The binder covers a largely helical face of a PBS lyase from Methanomicrobiales, where exposed aromatic and aliphatic side chains lie among arginines and aspartates. It is a nanobody of 113 residues, numbered sequentially along the chain rather than by an antibody scheme.

Target sequence: MPTKIQRGDEMPKASPEKERIEYLISLLRVSDIDTRWRAARTLAGLGDIALSPLLSRVYDDDDNVRLLSIWALGRMGDLRAADAVSRCRDDDNHFVKMASEGAVSRLSR

Starting nanobody: QVQLQESGGGLVQPGGSLRLSCAASGTTFSLFAGGWYRQAPGKERELVASIELDDRKKYAESVEGRFTISRDNVKNTLYLQMNSLKPEDTAMYYCRDVVENSWGQGTQVTVSS

The two are predicted to dock like this:
């Protein structure tokens, strides 16, 4: 007989905080400008719990997700992001490059 | 701290034109995305036009075809060209930087015969 493992969900259920962060990240690619930037600002304000999730998105296929994740990391001000953000200066997208330059500047203060 | 200063408002007759400007200062990089909002007396503030980082533009249905948003990234200036103005366009017009969530103090546009 099936157990909880056999319900087609082989991974542990994400915590409410992790689900909230993944939801906010999903908003970074939507078409509405206010929604995207509100999500980015909210992520930046979450601090430590958003650091690793944002770092994992600086190479996302979507230009808006990359740009806004880099922006949020710079805004957050956590120096643990400095190396990753600095490497994003090599991005093919010039707006992502601009965001990377700004984030590096913000983290250097 | 981004600071926004609108200009270009005024009194104009129906069918006339105005060009609004919003100068931005105090940013640490030239990345800009923003919009123009307006608020008529007794009404909620509404989005009129927005421009994305990649120059994609959106307009409220009531102004599409009549208004054009644009920007000059060298001057950090956002523009709203308003043509074929109608009395219902009368409002205080606000510039917004969505990146920094900053607002200007507004410029009045009055369309009256």
């Amino acid at each position: 007989m099936p157990t909880k493992i056999q319900r087609g969900d082989e991974m542990p259920k994400a915590s409410p905080e992790k689900e909230r962060i993944e939801y906010l990240i999903s908003l970074l690619r939507v078409s509405d400008i206010d929604t995207r930037w509100r999500a980015a600002r909210t992520l930046a304000g979450l601090g430590d719990i958003a650091l690793s999730p944002l770092l994992s998105r600086v190479y996302d296929d979507d230009d808006n997700v990359r740009l806004l994740s880099i922006w949020a990391l710079g805004r957050m001000g956590d120096l643990r992001a400095a190396d990753a953000v600095s490497r994003c200066r090599d991005d093919d997208n010039h707006f992502v490059k601009m965001a990377s330059e700004g984030a590096v500047s913000r983290l250097s203060r | 701290q981004v600071q926004l200063q609108e200009s270009g408002g005024g009194l104009v007759q129906p069918g006339g034109s105005l060009r609004l400007s919003c100068a931005a200062s105090g940013t640490t990089f030239s990345l800009f995305a923003g919009g123009w909002y307006r608020q008529a007396p007794g009404k909620e503030r509404e989005l009129v036009a927005s421009i994305e980082l990649d120059d994609r533009k959106k307009y409220a249905e009531s102004v599409e075809g009549r208004f054009t948003i644009s920007r000059d990234n060298v001057k950090n200036t956002l523009y709203l060209q308003m043509n074929s103005l109608k009395p219902e366009d009368t409002a205080m017009y606000y510039c917004r930087d969505v990146v920094e969530n900053s607002w200007g103090q507004g410029t009045q546009v009055t369309v009256s015969s």

All structures and binding effects described here are computed, not measured. Each step modifies the working design, the best one so far, and is compared with it.

## Step 1: E52D

The modeled complex suggests that E52D greatly loosens binding. Glu52, in the binder's CDR2, rests against target Ile33 and forms a salt bridge with target Arg36. Aspartate keeps the charge on a shorter side chain, which may disturb that pairing in this setting, but the variant has no reliable pose to inspect.

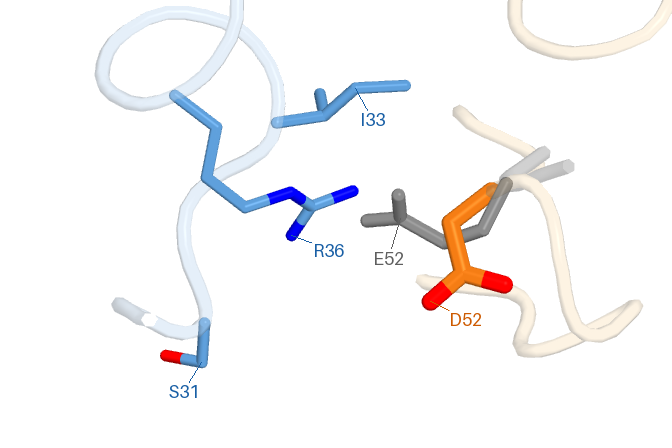
E52D on the earlier design's pose near target Ser31, Ile33 and Arg36, with the old side chain gray, the new one orange and target residues blue. In every panel, a dashed line is a polar contact in that particular model; a bond that most other predictions lack is treated as absent in the text.

## Step 2: F29L/S30R/G34N/R96V

For F29L/S30R/G34N/R96V, the prediction is much weaker binding, and the binder cannot be placed with confidence. The three CDR1 positions start with little or no target contact, whereas Arg96 in CDR3 pairs with target Asp34. Valine cannot make that salt bridge, a plausible cost, though four simultaneous replacements prevent assigning blame.

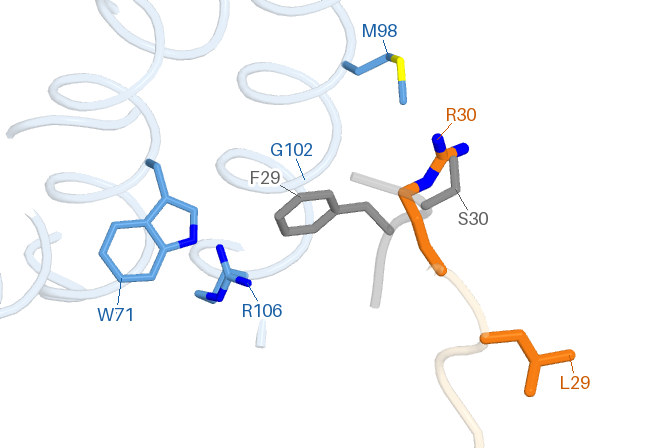
S30R and F29L on the earlier design's pose, with target Trp71, Met98, Gly102 and Arg106.

## Step 3: N101D

What N101D does, in the model, is boost binding. The binder's CDR3 residue Asn101 lies against target Arg41, and aspartate keeps that contact while adding a salt bridge. Binder Val98 also gains contact with target Asp34. The likely benefit is a complementary charge with almost no change in shape. N101D enters the working design.

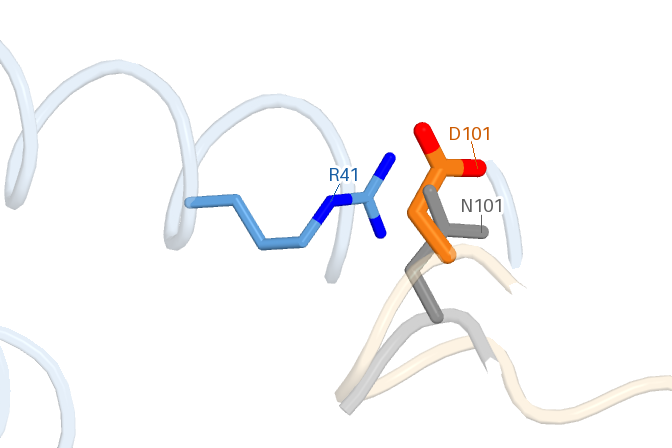
N101D beside target Arg41.

## Step 4: V99L

The binder carrying V99L is predicted to bind less well than the working design. Either side chain at this CDR3 position packs against target Trp37 and Trp71, but with leucine the neighboring Val98 loses target Asp34. The longer side chain may nudge the loop out of place, and valine stays.

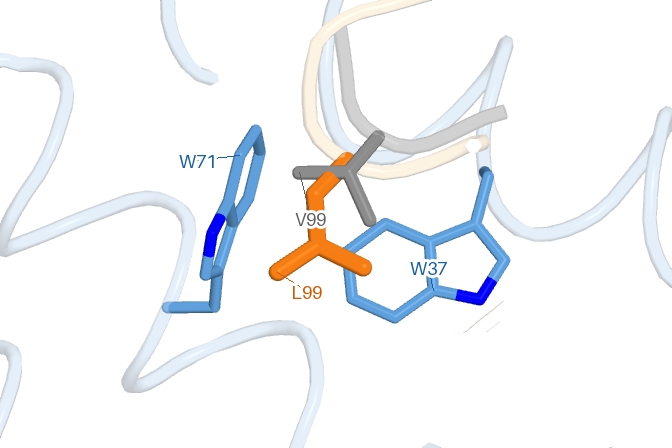
V99L with target Trp37 and Trp71.

## Step 5: I51P

Modeling suggests that I51P sharply weakens binding, leaving no dependable pose. The binder's Ile51 only grazes target Ile33, so there is little direct contact to lose. Proline removes a backbone hydrogen-bond donor and restricts the chain, probably distorting the start of CDR2.

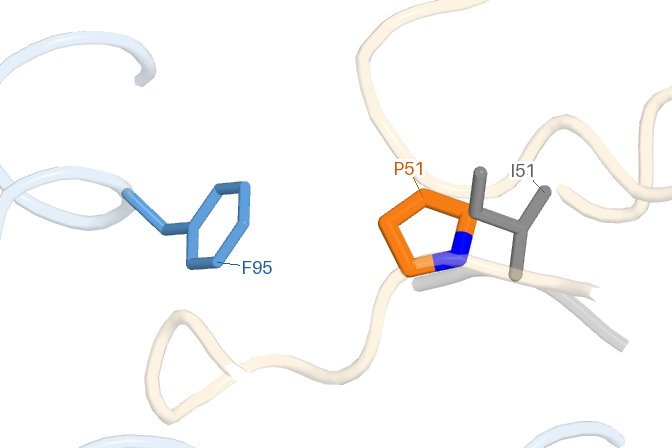
I51P shown with target Phe95.

## Step 6: G34N/E52D/D54N/R96Y

Next comes G34N/E52D/D54N/R96Y, with a predicted reduction in binding. The binder adopts a different pose, losing its salt bridges to target Arg36 and Asp34 and the contact of its residue 54 with target Phe95. Binder Asn34 now meets target Tyr23, while Asp52 and Tyr96 merely brush target Tyr23 and Arg20, respectively. No single replacement can be held responsible.

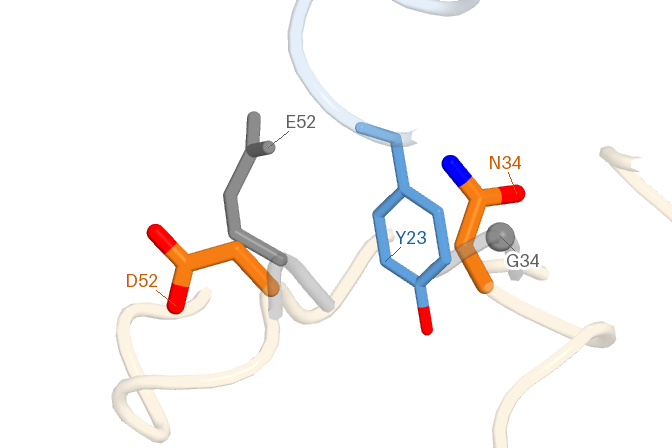
E52D and G34N near target Tyr23, with the old binder laid onto the new pose.

## Step 7: L53H

The computed effect of L53H is stronger binding. In CDR2, Leu53 contacts target Trp37, whereas histidine settles against target Leu67 and Phe95. Binder Leu31 picks up target Trp37 and Leu67, although Val98 loses target Asp34 and Arg96 comes near the like-charged target Arg38. A flat ring may suit the surface beside Phe95 while leaving room for CDR1. L53H is carried forward.

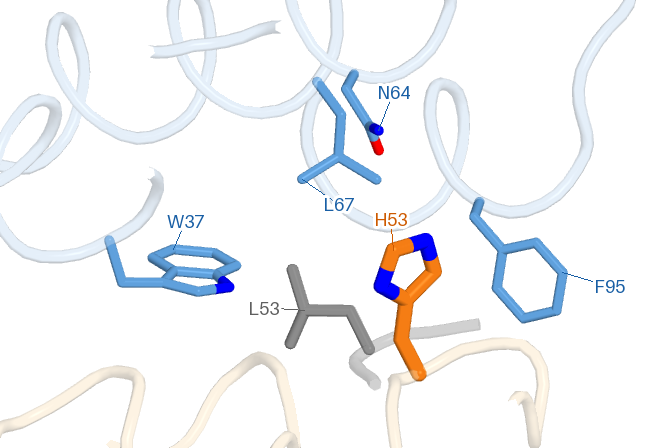
L53H among target Trp37, Asn64, Leu67 and Phe95.

## Step 8: H53M

With H53M, the binder underperforms the working design in predicted binding. Methionine keeps target Leu67 but trades Phe95 for Trp37, and binder Leu31 loses both its contacts. New contacts from binder Ala33 to target Trp37 and from Lys58 to the backbone of target Ser31 apparently do not compensate. Histidine's advantage over both leucine and methionine suggests that ring shape matters more here than hydrophobicity.

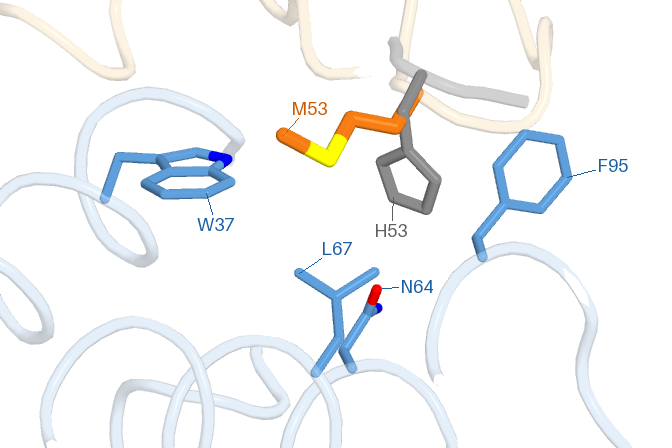
H53M among target Trp37, Asn64, Leu67 and Phe95.

## Step 9: L31T/S50N/K58R/V99I

The model indicates that L31T/S50N/K58R/V99I loosens binding considerably, and the pose changes. Binder Thr31 hydrogen-bonds to target Asp32, while Asn50 and Arg58 find no steady partner. Residue 99 leaves the target's two tryptophans for Leu27 and Arg38, and its backbone hydrogen bond moves from Arg41 to Arg20. Even modest-looking replacements can together dislodge a binder.

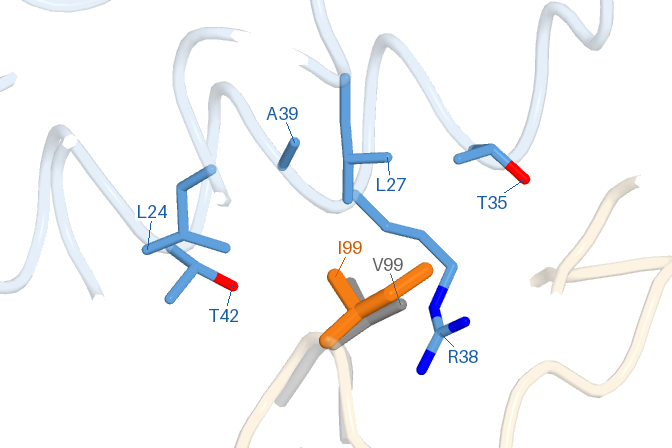
V99I near target Leu24, Leu27 and Arg38, with the old binder laid onto the new pose.

## Step 10: E52P

E52P brings a predicted steep drop in binding, with no trustworthy pose. Proline cannot reproduce the salt bridge from binder Glu52 to target Arg36, and it also constrains the CDR2 backbone. Either could contribute.

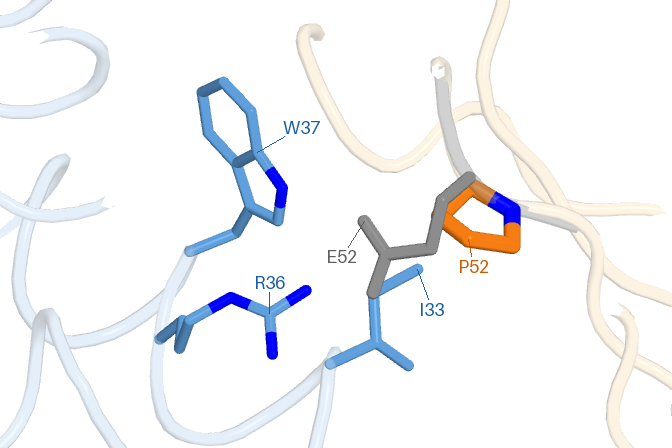
E52P on the earlier design's pose, with target Ile33, Arg36 and Trp37.

## Step 11: E52F

What E52F is expected to do is reduce binding severely. The binder again has no well-defined placement. Phenylalanine could in principle pack against target Ile33, but it is bulky and offers target Arg36 no countercharge.

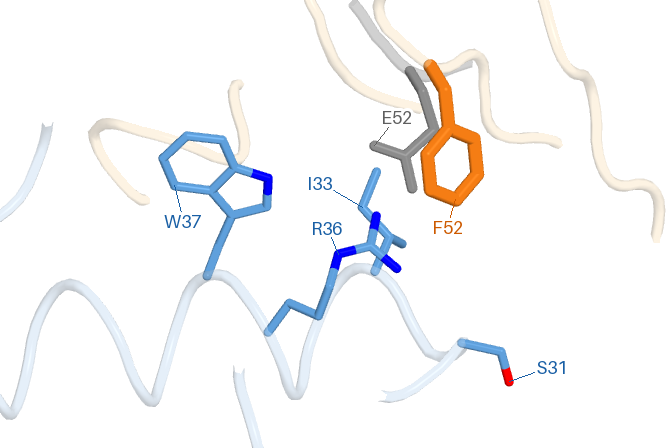
E52F on the earlier design's pose, with target Ser31, Ile33, Arg36 and Trp37.

## Step 12: F29L/G34M/E52D/K57T

The variant F29L/G34M/E52D/K57T outperforms the working design in predicted binding. Binder Asp52 preserves the contacts with target Ile33 and Arg36, Met34 just reaches Ile33, and residues 29 and 57 remain without steady contacts. CDR1 appears to rearrange: Phe32 gains target Trp37, Met98 and Ala99 as Leu31 loses its contacts. The binder's framework Tyr37 also loses its hydrogen bond to target Asp34.

All four replacements are kept, with none individually credited. Aspartate can evidently reach target Arg36, so the result of step 1 probably depends on the surrounding sequence.

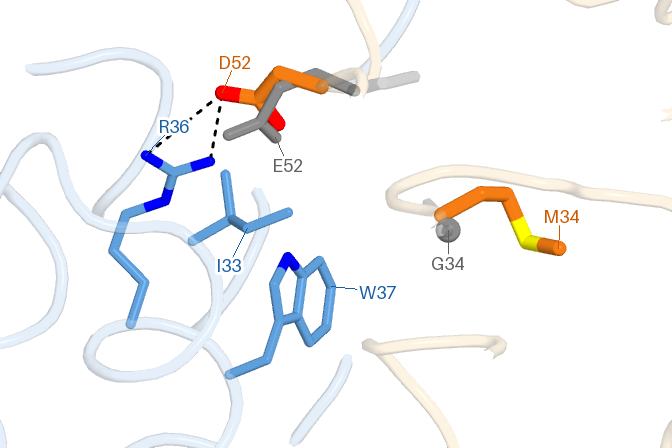
E52D and G34M with target Ile33, Arg36 and Trp37.

## Step 13: E100Q

The modeled complex suggests that E100Q weakens binding substantially. Glu100, in the binder's CDR3, forms a salt bridge with target Arg75, which glutamine hardly contacts. Since the two side chains are nearly the same size, the lost charge is the likely cause.

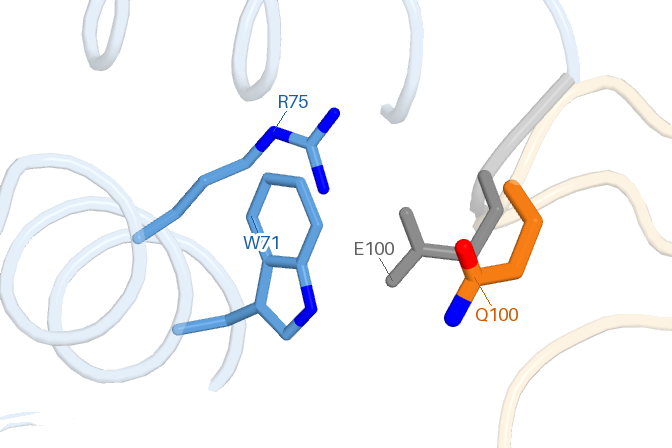
E100Q near target Trp71 and Arg75.

## Step 14: R96F

For R96F, the prediction is far poorer binding and no credible pose. Phenylalanine removes the binder's positive charge near target Arg41, but also its salt bridge to target Asp34. This isolated replacement suggests that the pairing is worth more than the repulsion costs, although the ring's shape may also fit badly.

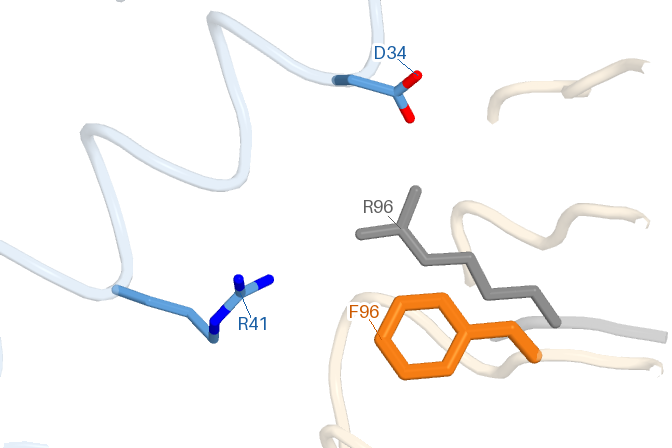
R96F beside target Asp34 and Arg41.

## Step 15: S30A/F32V/R96T/V98I

In the model, S30A/F32V/R96T/V98I cuts binding drastically, and the pose is unresolved. Binder Ser30 has little contact to lose, but Phe32 and Val98 both pack on target Trp37, and threonine cannot replace the Arg96 salt bridge. The result fits step 14 without establishing what the other three replacements do.

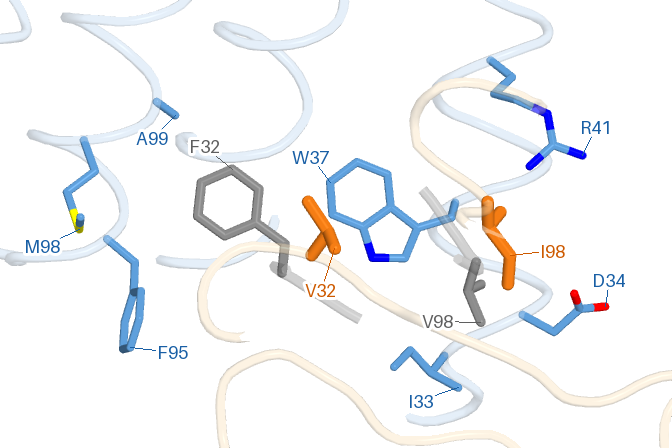
V98I and F32V with target residues including Ile33, Trp37, Arg41 and Met98.

## Step 16: S50D

Carrying S50D, the binder is predicted to bind better than the working design. Residue 50 in CDR2 still packs on target Ile33, but now places a negative charge near target Asp32. Binder Phe32 loses target Met98, and His53 loses a hydrogen bond to target Asn64. These changes do not explain the gain. S50D is retained.

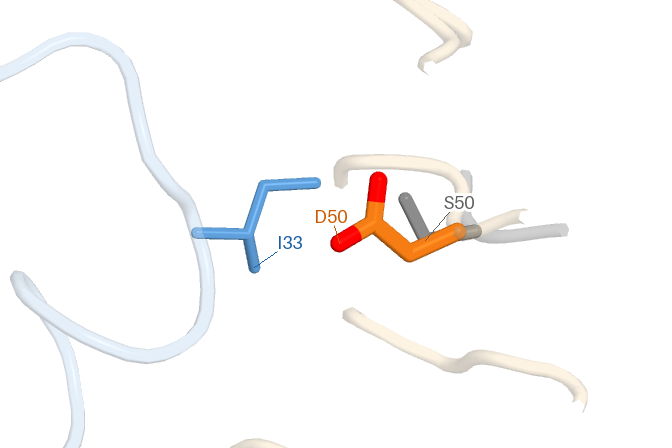
S50D beside target Ile33.

## What the target favors

The best design overall carries F29L/G34M/S50D/E52D/L53H/K57T/N101D. It has a confidently modeled interface and is predicted to bind far better than the starting nanobody.

Final nanobody: QVQLQESGGGLVQPGGSLRLSCAASGTTLSLFAMGWYRQAPGKERELVADIDHDDRTKYAESVEGRFTISRDNVKNTLYLQMNSLKPEDTAMYYCRDVVEDSWGQGTQVTVSS

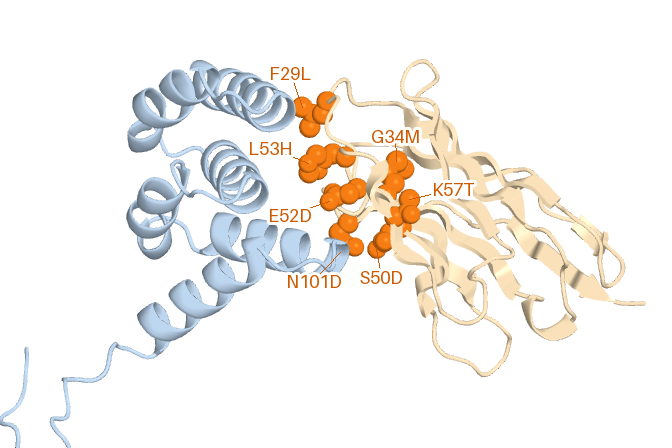
The whole final complex, with the target pale blue, the binder pale orange and side chains that differ from the start as orange spheres.

The predictions favor a binder whose CDR2 and CDR3 cover the target's hydrophobic residues and match the charges around them. In CDR3, compact valines at 98 and 99 cover target Ile33, Trp37 and Trp71, with backbone hydrogen bonds to Arg41. In CDR2, histidine is the best side chain tried at 53, against target Leu67 and Phe95, and Asp54 also touches Phe95. Aspartate is preferred to serine at 50, for reasons that remain unclear.

The favored charges are an acid at binder position 52 for target Arg36, arginine at 96 for Asp34, glutamate at 100 for Arg75, and aspartate at 101 against Arg41. Binder Lys58 also pairs with target Asp32 in the final model. Whether glutamate or aspartate serves at 52 appears to depend on the rest of the binder.

The predictions argue against removing the charge at 52, 96 or 100, putting proline at 51 or 52, lengthening Val99 to leucine, or exchanging the ring at 53 for a flexible aliphatic chain.